# An antibody Fv against Hsp15

The target is the heat shock protein Hsp15 from Geminicoccaceae, or possibly one domain of it. The site combines strand residues with neighboring loops, offering hydrophobic side chains alongside charges of both signs.

Target sequence: MNASELRLDKWLWHARFARSRDKAAALIQERKVRINGQLATKLHHRLRLGDVVVLNDPSAIRVMRVRGLGLRRGSATDAVELYETLAVETA

Starting Fv: VH: QVQLVQSGSELKKPGASVRISCKASGYSITYFNMNWVRQAPGQGLEWMGWIEALFNKTTYAQAFTGRFVFSLDTSVNTAYLQINSLEAGDTAVYYCARSSLFHPGVLLYWGQGTLVTVSS VL: QSALTQPPSASGSPGQSVTISCTGTSSDSIGSKDVSWYQQHPGSAPKLIIYEVSKRRSGVPDRFSGSKSGNTASLTVSGLQAEDEADYYCSSYLDDDTVVFGGGTKLTVL

Predicted starting complex, target first:
């Protein structure tokens, strides 16, 4: 049974952009995430396949298309399958 | 190195059209917003709008709806501004500028500008 | 003119400090918004010098600093040098997804 959407904080954790759900929440609360061009302000924002996520990470800004939501936080190999990196810009 | 190189100056009569090119190098225009900014002689900067390449979506500032058209050709990594039905008041330098990837309102890289002179 | 208001000119002698203000309208507060600053020398394109209110772009001297208090952003140029003579524009990103520039300030080095 595959969900058609996933909470943004959970997706960030599944995709391994954060070590924990708390760290994923911090990214959103610190205004570090845009979805489809708009600043994400809600932890429970419903992310769908094909959405564009921009992540403002200290090492680089990344633009990613969502390619999977994941049933769980998997391995690093599983995590990279959840997105396609479209662009990277070092800060 | 990111560079934006614009086409050369234009001298046009009222009623004509002009197309200004802005060729990007050092990055792909496919994922970034390209802004256009006008500066009339002796005047300040005026944001004309942008094209969001990733979403194929164009936003024009209110004063620039109608005669101004933004477009892209990703095969040659080039953005375009077309101005139709030129008027004397369109005499200005036109800049392309690429937004910061995360902060869309921050214009990080600028072209050198293209002077368009509209004169009878 | 619901945009950003800047003084049309500012001046200082070499080595002094000059502050250029950028004030939003009461209906277009910049209190919670990021502010950018651009420098433009005659005949040249504008150049981003400050973003996110106070962050200097790489390569910009630390004598350029930005701050914000309430609805007013400030650009301070300390240790004023001849090459700082230029036009300076503030800019902000509005809630309707548009960019606005201030009217510009001509900085003269005396």
């Amino acid at each position: 049974m595959n969900a058609s959407e996933l909470r943004l904080d959970k997706w960030l954790w599944h995709a391994r952009f954060a070590r924990s759900r708390d760290k994923a929440a911090a990214l959103i609360q610190e205004r570090k995430v845009r979805i489809n061009g708009q600043l994400a302000t809600k932890l429970h924002h419903r992310l769908r396949l094909g959405d564009v996520v921009v992540l403002n990470d200290p090492s680089a800004i990344r633009v990613m298309r969502v390619r999977g939501l994941g049933l769980r936080r998997g391995s690093a190999t599983d995590a990279v399958e959840l997105y396609e990196t479209l662009a990277v810009e070092t800060a | 190195q990111v560079q934006l190189v614009q086409s050369g100056s234009e001298l046009k009569k009222p009623g004509a059209s002009v197309r200004i090119s802005c060729k990007a190098s050092g990055y792909s225009i496919t994922y970034f917003n390209m802004n256009w900014v006008r500066q009339a002689p002796g005047q300040g900067l005026e944001w004309m709008g942008w094209i969001e390449a990733l979403f194929n979506k164009t936003t024009y500032a209110q004063a620039f709806t109608g005669r101004f058209v933004f477009s892209l050709d990703t095969s040659v990594n080039t953005a375009y501004l077309q101005i139709n039905s030129l008027e004397a008041g369109d005499t200005a330098v036109y800049y392309c500028a690429r937004s910061s990837l995360f902060h869309p309102g921050v214009l990080l890289y600028w072209g050198q500008g293209t002077l368009v002179t509209v004169s009878s | 003119q619901s945009a950003l208001t800047q003084p049309p000119s500012a001046s200082g002698s070499p080595g002094q400090s000059v502050t250029i203000s950028c004030t939003g309208t009461s209906s277009d507060s910049i209190g919670s918004k990021d502010v950018s600053w651009y420098q433009q020398h005659p005949g040249s394109a504008p150049k981003l010098i400050i973003y996110e209110v106070s962050k200097r772009r790489s390569g910009v001297p630390d004598r350029f600093s930005g701050s914000k208090s309430g609805n007013t952003a400030s650009l301070t140029v300390s240790g004023l040098q001849a090459e700082d003579e230029a036009d300076y524009y503030c800019s902000s990103y509005l809630d309707d997804d548009t960019v606005v520039f201030g009217g510009g300030t001509k900085l003269t080095v005396l």

Numbering runs sequentially along each chain, and residues not labeled heavy-chain or light-chain belong to the target. All structures and binding effects described here are computed predictions, not measurements.

At the outset, heavy-chain CDR-H3 reaches from R34 across V54, I61 and V63 to E89. CDR-H1 lies against L86 and A87, and CDR-H2 against N36, G37 and V52. Each trial modifies the best design so far, the parent sequence, and is compared with it.

## CDR-H1 and the tip of CDR-H3

Trial 1 combines heavy-chain F32Y and H103F, where the old phenylalanine rests on A87 and the histidine grazes N56. The pair is predicted to strengthen binding and is carried forward. Both new rings make only glancing contacts, heavy-chain Y32 with A87, V88 and E89, and heavy-chain F103 with N56. Heavy-chain S100 gains a hydrogen bond to E89, which may help, though neither replacement can be credited alone.

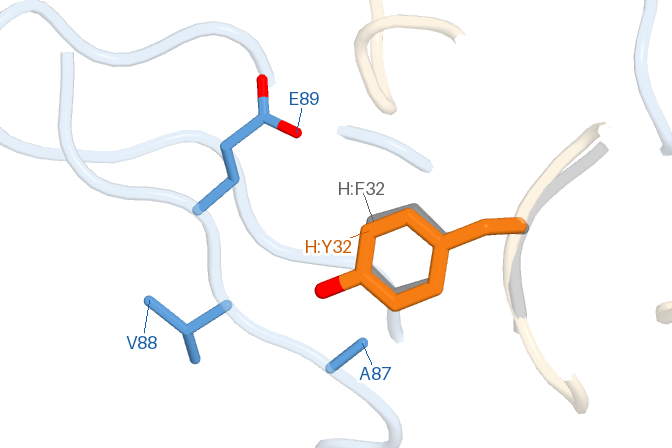
Heavy-chain F32Y beside A87, V88 and E89, with the old side chain gray, the new one orange and target residues blue. These views use one predicted model apiece and draw its polar contacts as dashes; some don't hold up in repeat predictions, and the text doesn't count them.

Trial 2 makes heavy-chain Y31W, at a ring lying on L86 and A87, and heavy-chain F103Y, at one brushing N56. The design underperforms badly in silico. No reliable pose emerges, so either the bulkier indole or the added hydroxyl could be responsible.

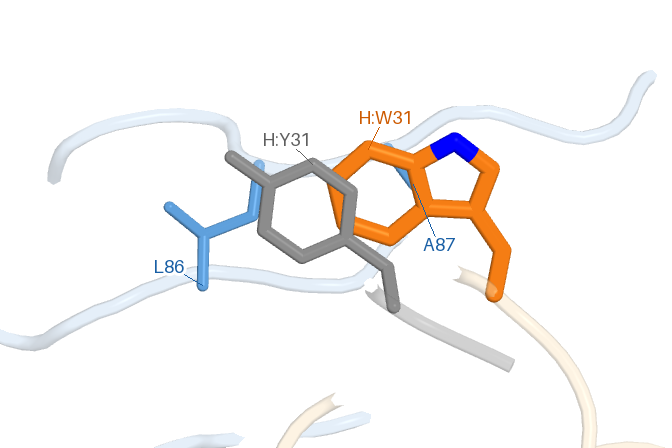
Heavy-chain Y31W with L86 and A87.

## CDR-L3 and CDR-H3 around R34

Trial 3 introduces light-chain D96E, where the aspartate has no persistent target contact. This variant is predicted to bind more tightly and becomes the parent sequence. The glutamate forms a salt bridge with R34, probably because its extra methylene brings the carboxylate within reach.

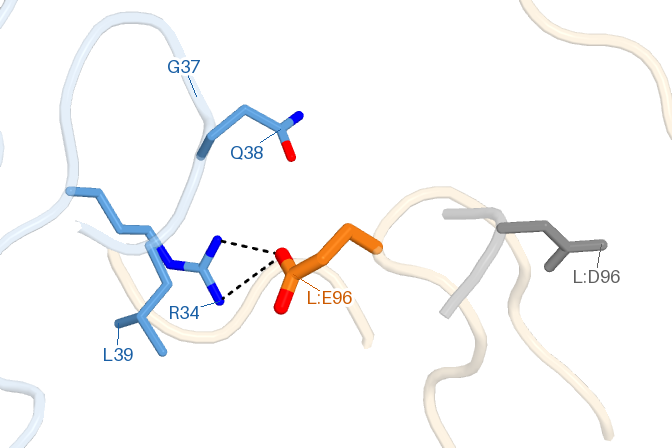
Light-chain D96E near R34, G37, Q38 and L39, with the old binder superposed on the new pose.

In trial 4, heavy-chain F103I removes a ring that only skims N56 and I61. The replacement is computed to be strongly unfavorable. Isoleucine makes no steady contact, and although heavy-chain F102 picks up R31, heavy-chain Y32 and L101 lose their packing on A87 and heavy-chain S100 its bond to E89. The phenyl ring may support the loop's shape in a way a β-branched side chain cannot.

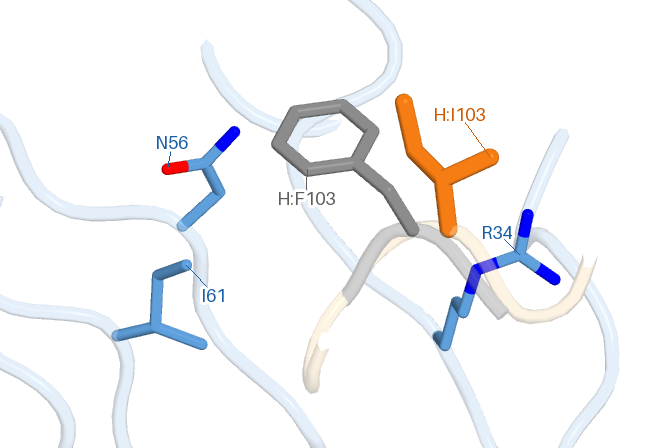
Heavy-chain F103I with R34, N56 and I61.

Trial 5 changes that same lightly touching ring with heavy-chain F103L and adds heavy-chain P104H, where the proline sits against R34. The result is inferior by the score. Histidine still meets R34, but leucine finds no lasting partner and heavy-chain Y32 slips off A87. Losing the ring or proline's backbone restraint could each loosen the loop.

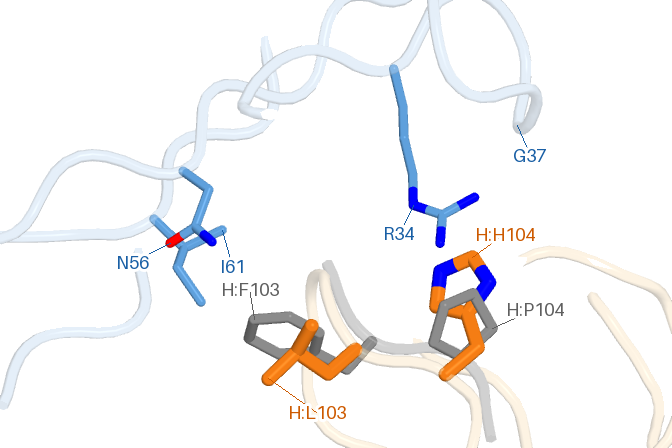
Heavy-chain P104H and F103L with R34, G37, N56 and I61.

Trial 6 pairs heavy-chain F102M with light-chain E96S. The phenylalanine packs against K32, V33, R34, V54, N56 and I61 and hydrogen-bonds to R34 through its backbone, while the glutamate pairs with R34. Binding is predicted to weaken sharply. Methionine keeps most of these contacts but misses V54, and serine gives up the salt bridge. Heavy-chain S100 and L101 also lose contacts along A87 to E89. Poorer filling and lost charge pairing may both contribute.

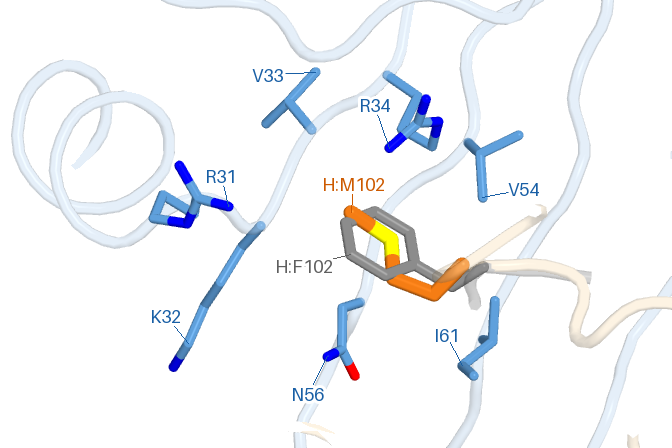
Heavy-chain F102M among R31, K32, V33, R34, V54, N56 and I61.

## The hydrophobic strand surface

Trial 7 brings together heavy-chain Y31M, L54Y and F102M. The original side chains cover, respectively, L86 and A87, V52 and L86, and the patch around R34 and V54. The combination is far inferior by the score. The complex cannot be modelled with confidence, and with all these packing positions altered at once, the cause remains open.

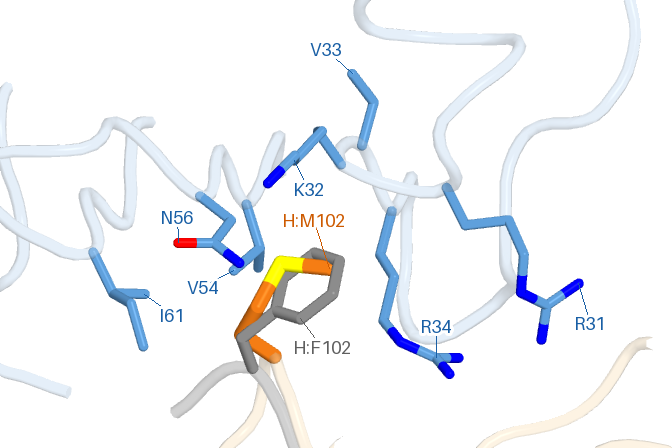
Heavy-chain F102M with R31, K32, V33, R34, V54, N56 and I61.

Trial 8 tests heavy-chain L54V and F102Y with light-chain E96T, changing the leucine on V52 and L86, the ring between R34 and V54, and the salt bridge to R34. It is predicted to bind much more weakly. Again there is no trustworthy pose. Shorter reach, a hydroxyl in a partly hydrophobic patch and a missing charge are all possible explanations.

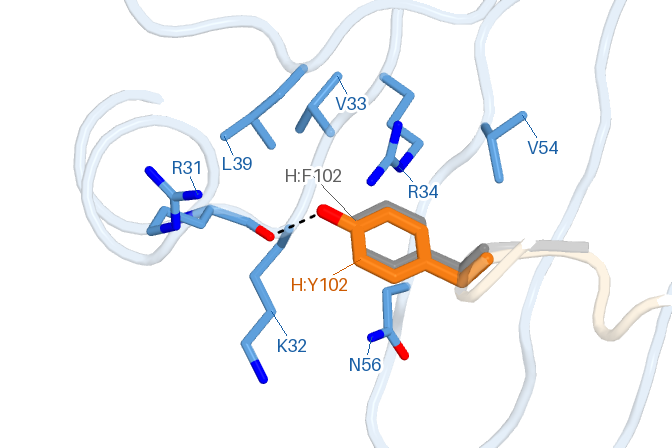
Heavy-chain F102Y with R31, K32, V33, R34, L39, V54 and N56.

In trial 9, heavy-chain L101F accompanies light-chain E96L. The old leucine contacts I61, V63, A87, V88 and E89, and the glutamate pairs with R34. This design underperforms the parent sequence in silico. Phenylalanine retains the backbone hydrogen bond to E89 but packs only on V63 and A87, suggesting that a flat ring fits less well, and heavy-chain Y31 loses A87. Light-chain L96 settles on Q38, while light-chain D95 takes over the R34 salt bridge and bonds to the L39 backbone.

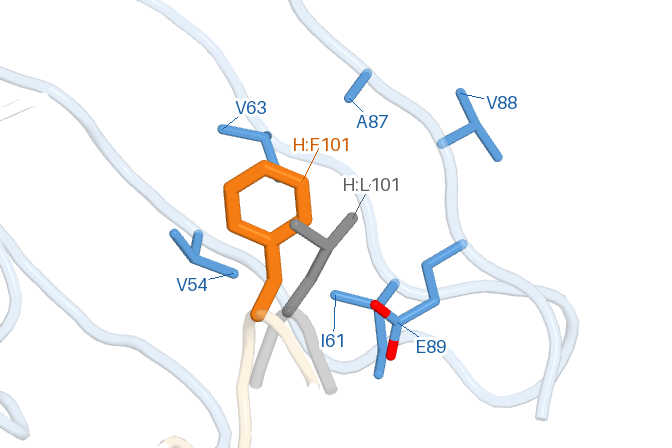
Heavy-chain L101F with V54, I61, V63, A87, V88 and E89.

## The base of CDR-H3 at E89

Trial 10 makes heavy-chain S99N and S100Q, where the first serine grazes E89 and the second hydrogen-bonds to it. The pair is computed to be unfavorable. Asparagine has no stable contact, glutamine merely brushes E89, and heavy-chain Y32 and L101 lose their packing on A87 and V88, respectively. The longer amides may be poorly placed to do what a short hydroxyl does.

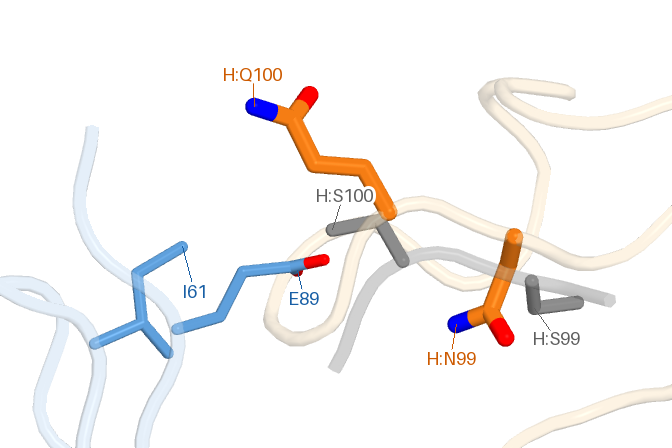
Heavy-chain S100Q and S99N with I61 and E89.

Trial 11 combines heavy-chain L54W, at the contact with V52 and L86, and heavy-chain R98H, at a salt bridge with E89. Much weaker binding is predicted. Tryptophan keeps only V52, and histidine, shorter than arginine and mostly neutral, no longer engages E89. Heavy-chain F103 gains packing on I61, but contacts with A87 and V88 are lost. The broken salt bridge is a likely contributor, though it is not tested separately.

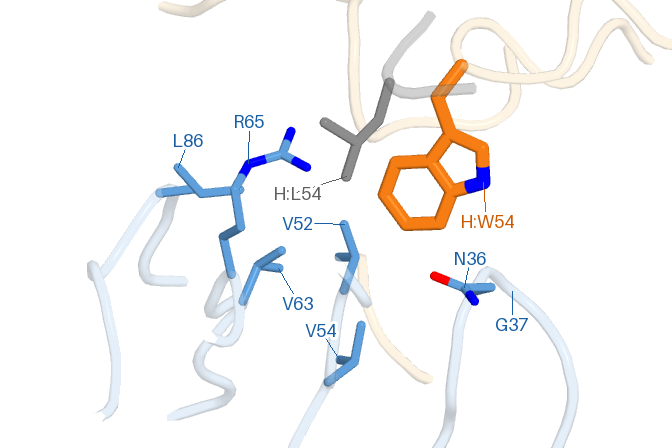
Heavy-chain L54W with N36, G37, V52, V54, V63, R65 and L86.

## The CDR-H3 aromatics

Trial 12 applies heavy-chain F102I and F103L, to the ring spanning K32 to R34, V54, N56 and I61 and to its lightly touching neighbor. The design substantially underperforms in silico. Isoleucine keeps the backbone bond to R34 but leaves K32 and V33, and leucine makes no steady contact. Light-chain D34 gains a salt bridge with R31, while heavy-chain contacts with A87 and E89 are lost. The smaller aliphatic side chains probably cannot cover the same surface.

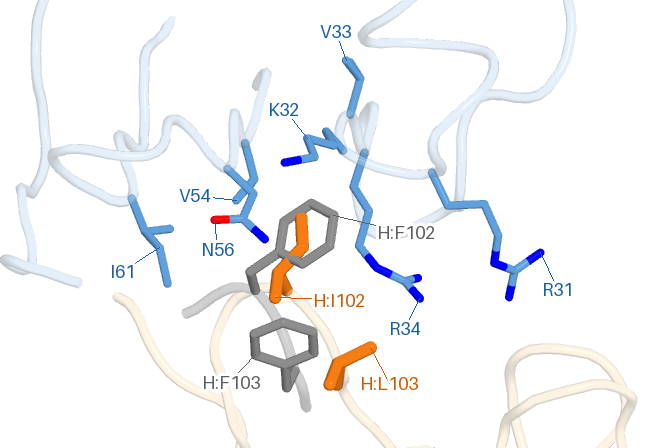
Heavy-chain F102I and F103L with R31, K32, V33, R34, V54, N56 and I61.

## Positions around the rim

Trial 13 makes heavy-chain L108F with light-chain D28F and T98H. The leucine grazes E89, and neither light-chain residue has a regular target contact. The combination outperforms the parent sequence in silico and replaces it. None of the new side chains steadily touches the target, so the effect is presumably indirect. Light-chain Y93 now hydrogen-bonds to R34 and light-chain D95 forms a salt bridge with it. Against that, light-chain K55 approaches the like-charged K32, heavy-chain Y32 loses its packing on A87, and heavy-chain S100 loses its bond to E89.

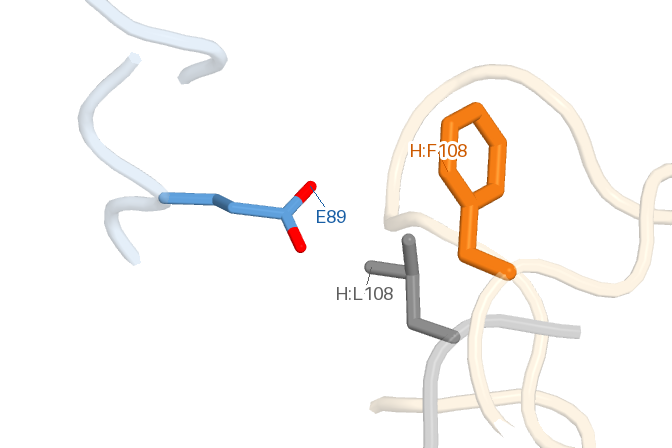
Heavy-chain L108F with E89.

Trial 14 is the reversion heavy-chain F108L, at a ring with no persistent target contact. It is predicted to weaken binding greatly. Leucine grazes E89 again, light-chain Y93 and D95 release R34, and light-chain K55 moves away from K32. The phenylalanine therefore matters in this background, perhaps by setting how the two variable domains sit together.

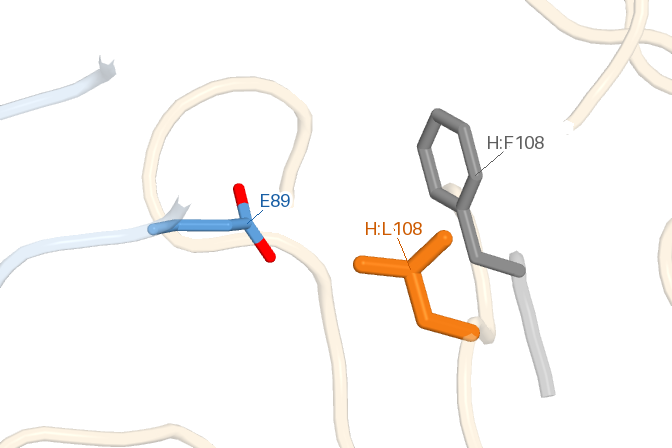
Heavy-chain F108L with E89.

Trial 15 introduces heavy-chain N33R, where the asparagine makes no steady contact with the target. The change is computed to be highly unfavorable. Arginine finds no target partner either. Heavy-chain S100 regains E89, but light-chain Y93 and D95 lose R34, and the latter also loses the L39 backbone. A long, positive side chain may disturb the neighboring loops.

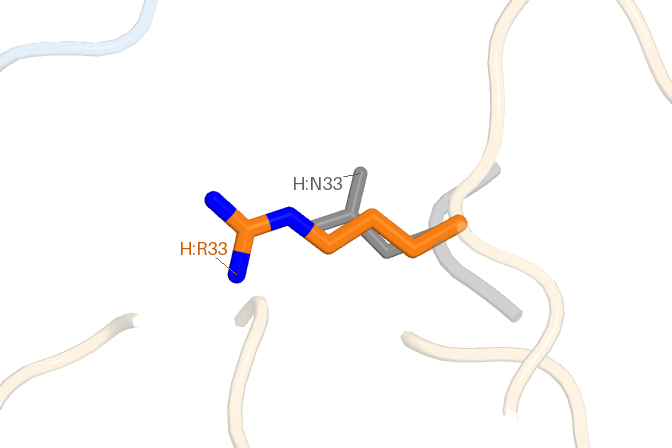
Heavy-chain N33R, with no target residue close enough to draw.

Trial 16 makes heavy-chain S28D, at a serine with no lasting target contact. The variant is predicted to bind more weakly. Aspartate likewise stays clear of the target, and light-chain E96 loses its packing on G37. These contacts offer no clear explanation.

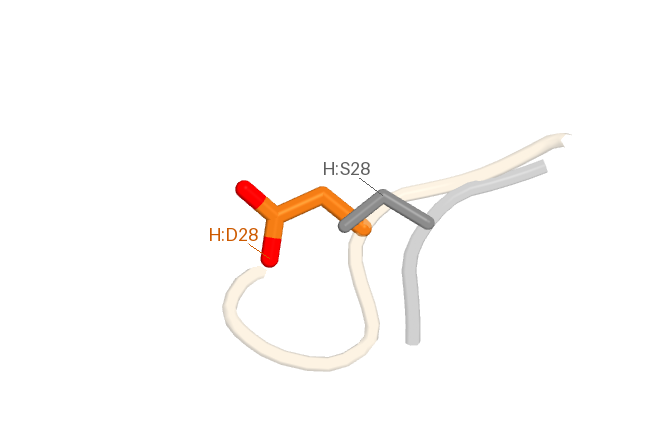
Heavy-chain S28D, with no target residue near enough to show.

## CDR-H3 against R34

In trial 17, heavy-chain P104D replaces the proline resting on R34. It proves markedly inferior by the score. Aspartate forms no salt bridge or other steady contact, the pose shifts, and heavy-chain L101 loses I61, A87 and its backbone bond to E89. Proline probably holds the loop in a shape that a nearby opposite charge cannot make up for.

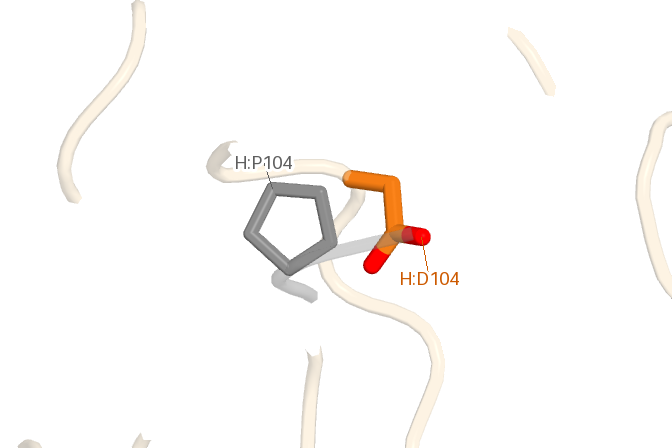
Heavy-chain P104D, with the old binder superposed on the new pose and no target residue close enough to draw.

## What the target wants

The best design comes from trial 13 and carries heavy-chain F32Y, H103F and L108F with light-chain D28F, D96E and T98H. It is far superior to the start by the score, and its interface is predicted with confidence.

Final Fv: VH: QVQLVQSGSELKKPGASVRISCKASGYSITYYNMNWVRQAPGQGLEWMGWIEALFNKTTYAQAFTGRFVFSLDTSVNTAYLQINSLEAGDTAVYYCARSSLFFPGVLFYWGQGTLVTVSS VL: QSALTQPPSASGSPGQSVTISCTGTSSFSIGSKDVSWYQQHPGSAPKLIIYEVSKRRSGVPDRFSGSKSGNTASLTVSGLQAEDEADYYCSSYLDEDHVVFGGGTKLTVL

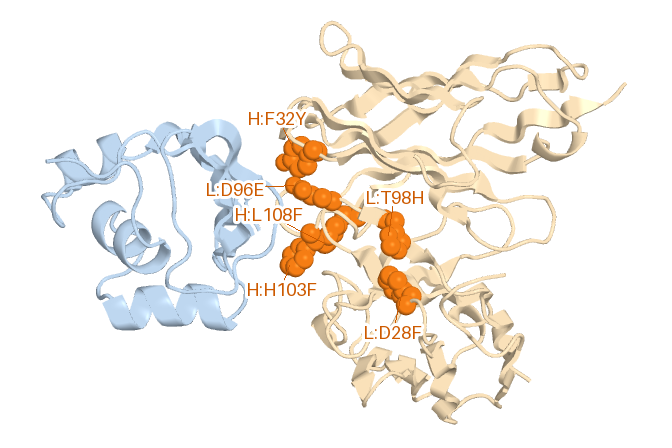
The final complex, with the target pale blue, the binder pale orange and side chains that differ from the start as orange spheres.

The predictions favor a hydrophobic CDR-H3 flanked by charge pairs. Heavy-chain F102 spreads its ring around R34 and V54, heavy-chain L101 fits against I61, V63 and A87, and their backbones bond to R34 and E89, respectively. Heavy-chain R98 supplies a positive partner for E89, while heavy-chain Y31 and F55 cover the L86 and V52 edge with aromatic rings.

On the other flank, the models favor acidic and hydrogen-bonding groups. Light-chain D95 and Y93 hold R34, and light-chain D34 pairs with R31. Light-chain E96 ends up against G37 and Q38, hydrogen-bonding to the latter.

Single replacements also support keeping proline at heavy-chain 104 and phenylalanine at heavy-chain 103 and 108, even though those rings make little target contact. The predictions argue against arginine at heavy-chain 33 and aspartate at heavy-chain 28 or 104. Replacing heavy-chain Y31, L54, R98, L101 or F102 also looks risky, although each changes only in combination with other replacements.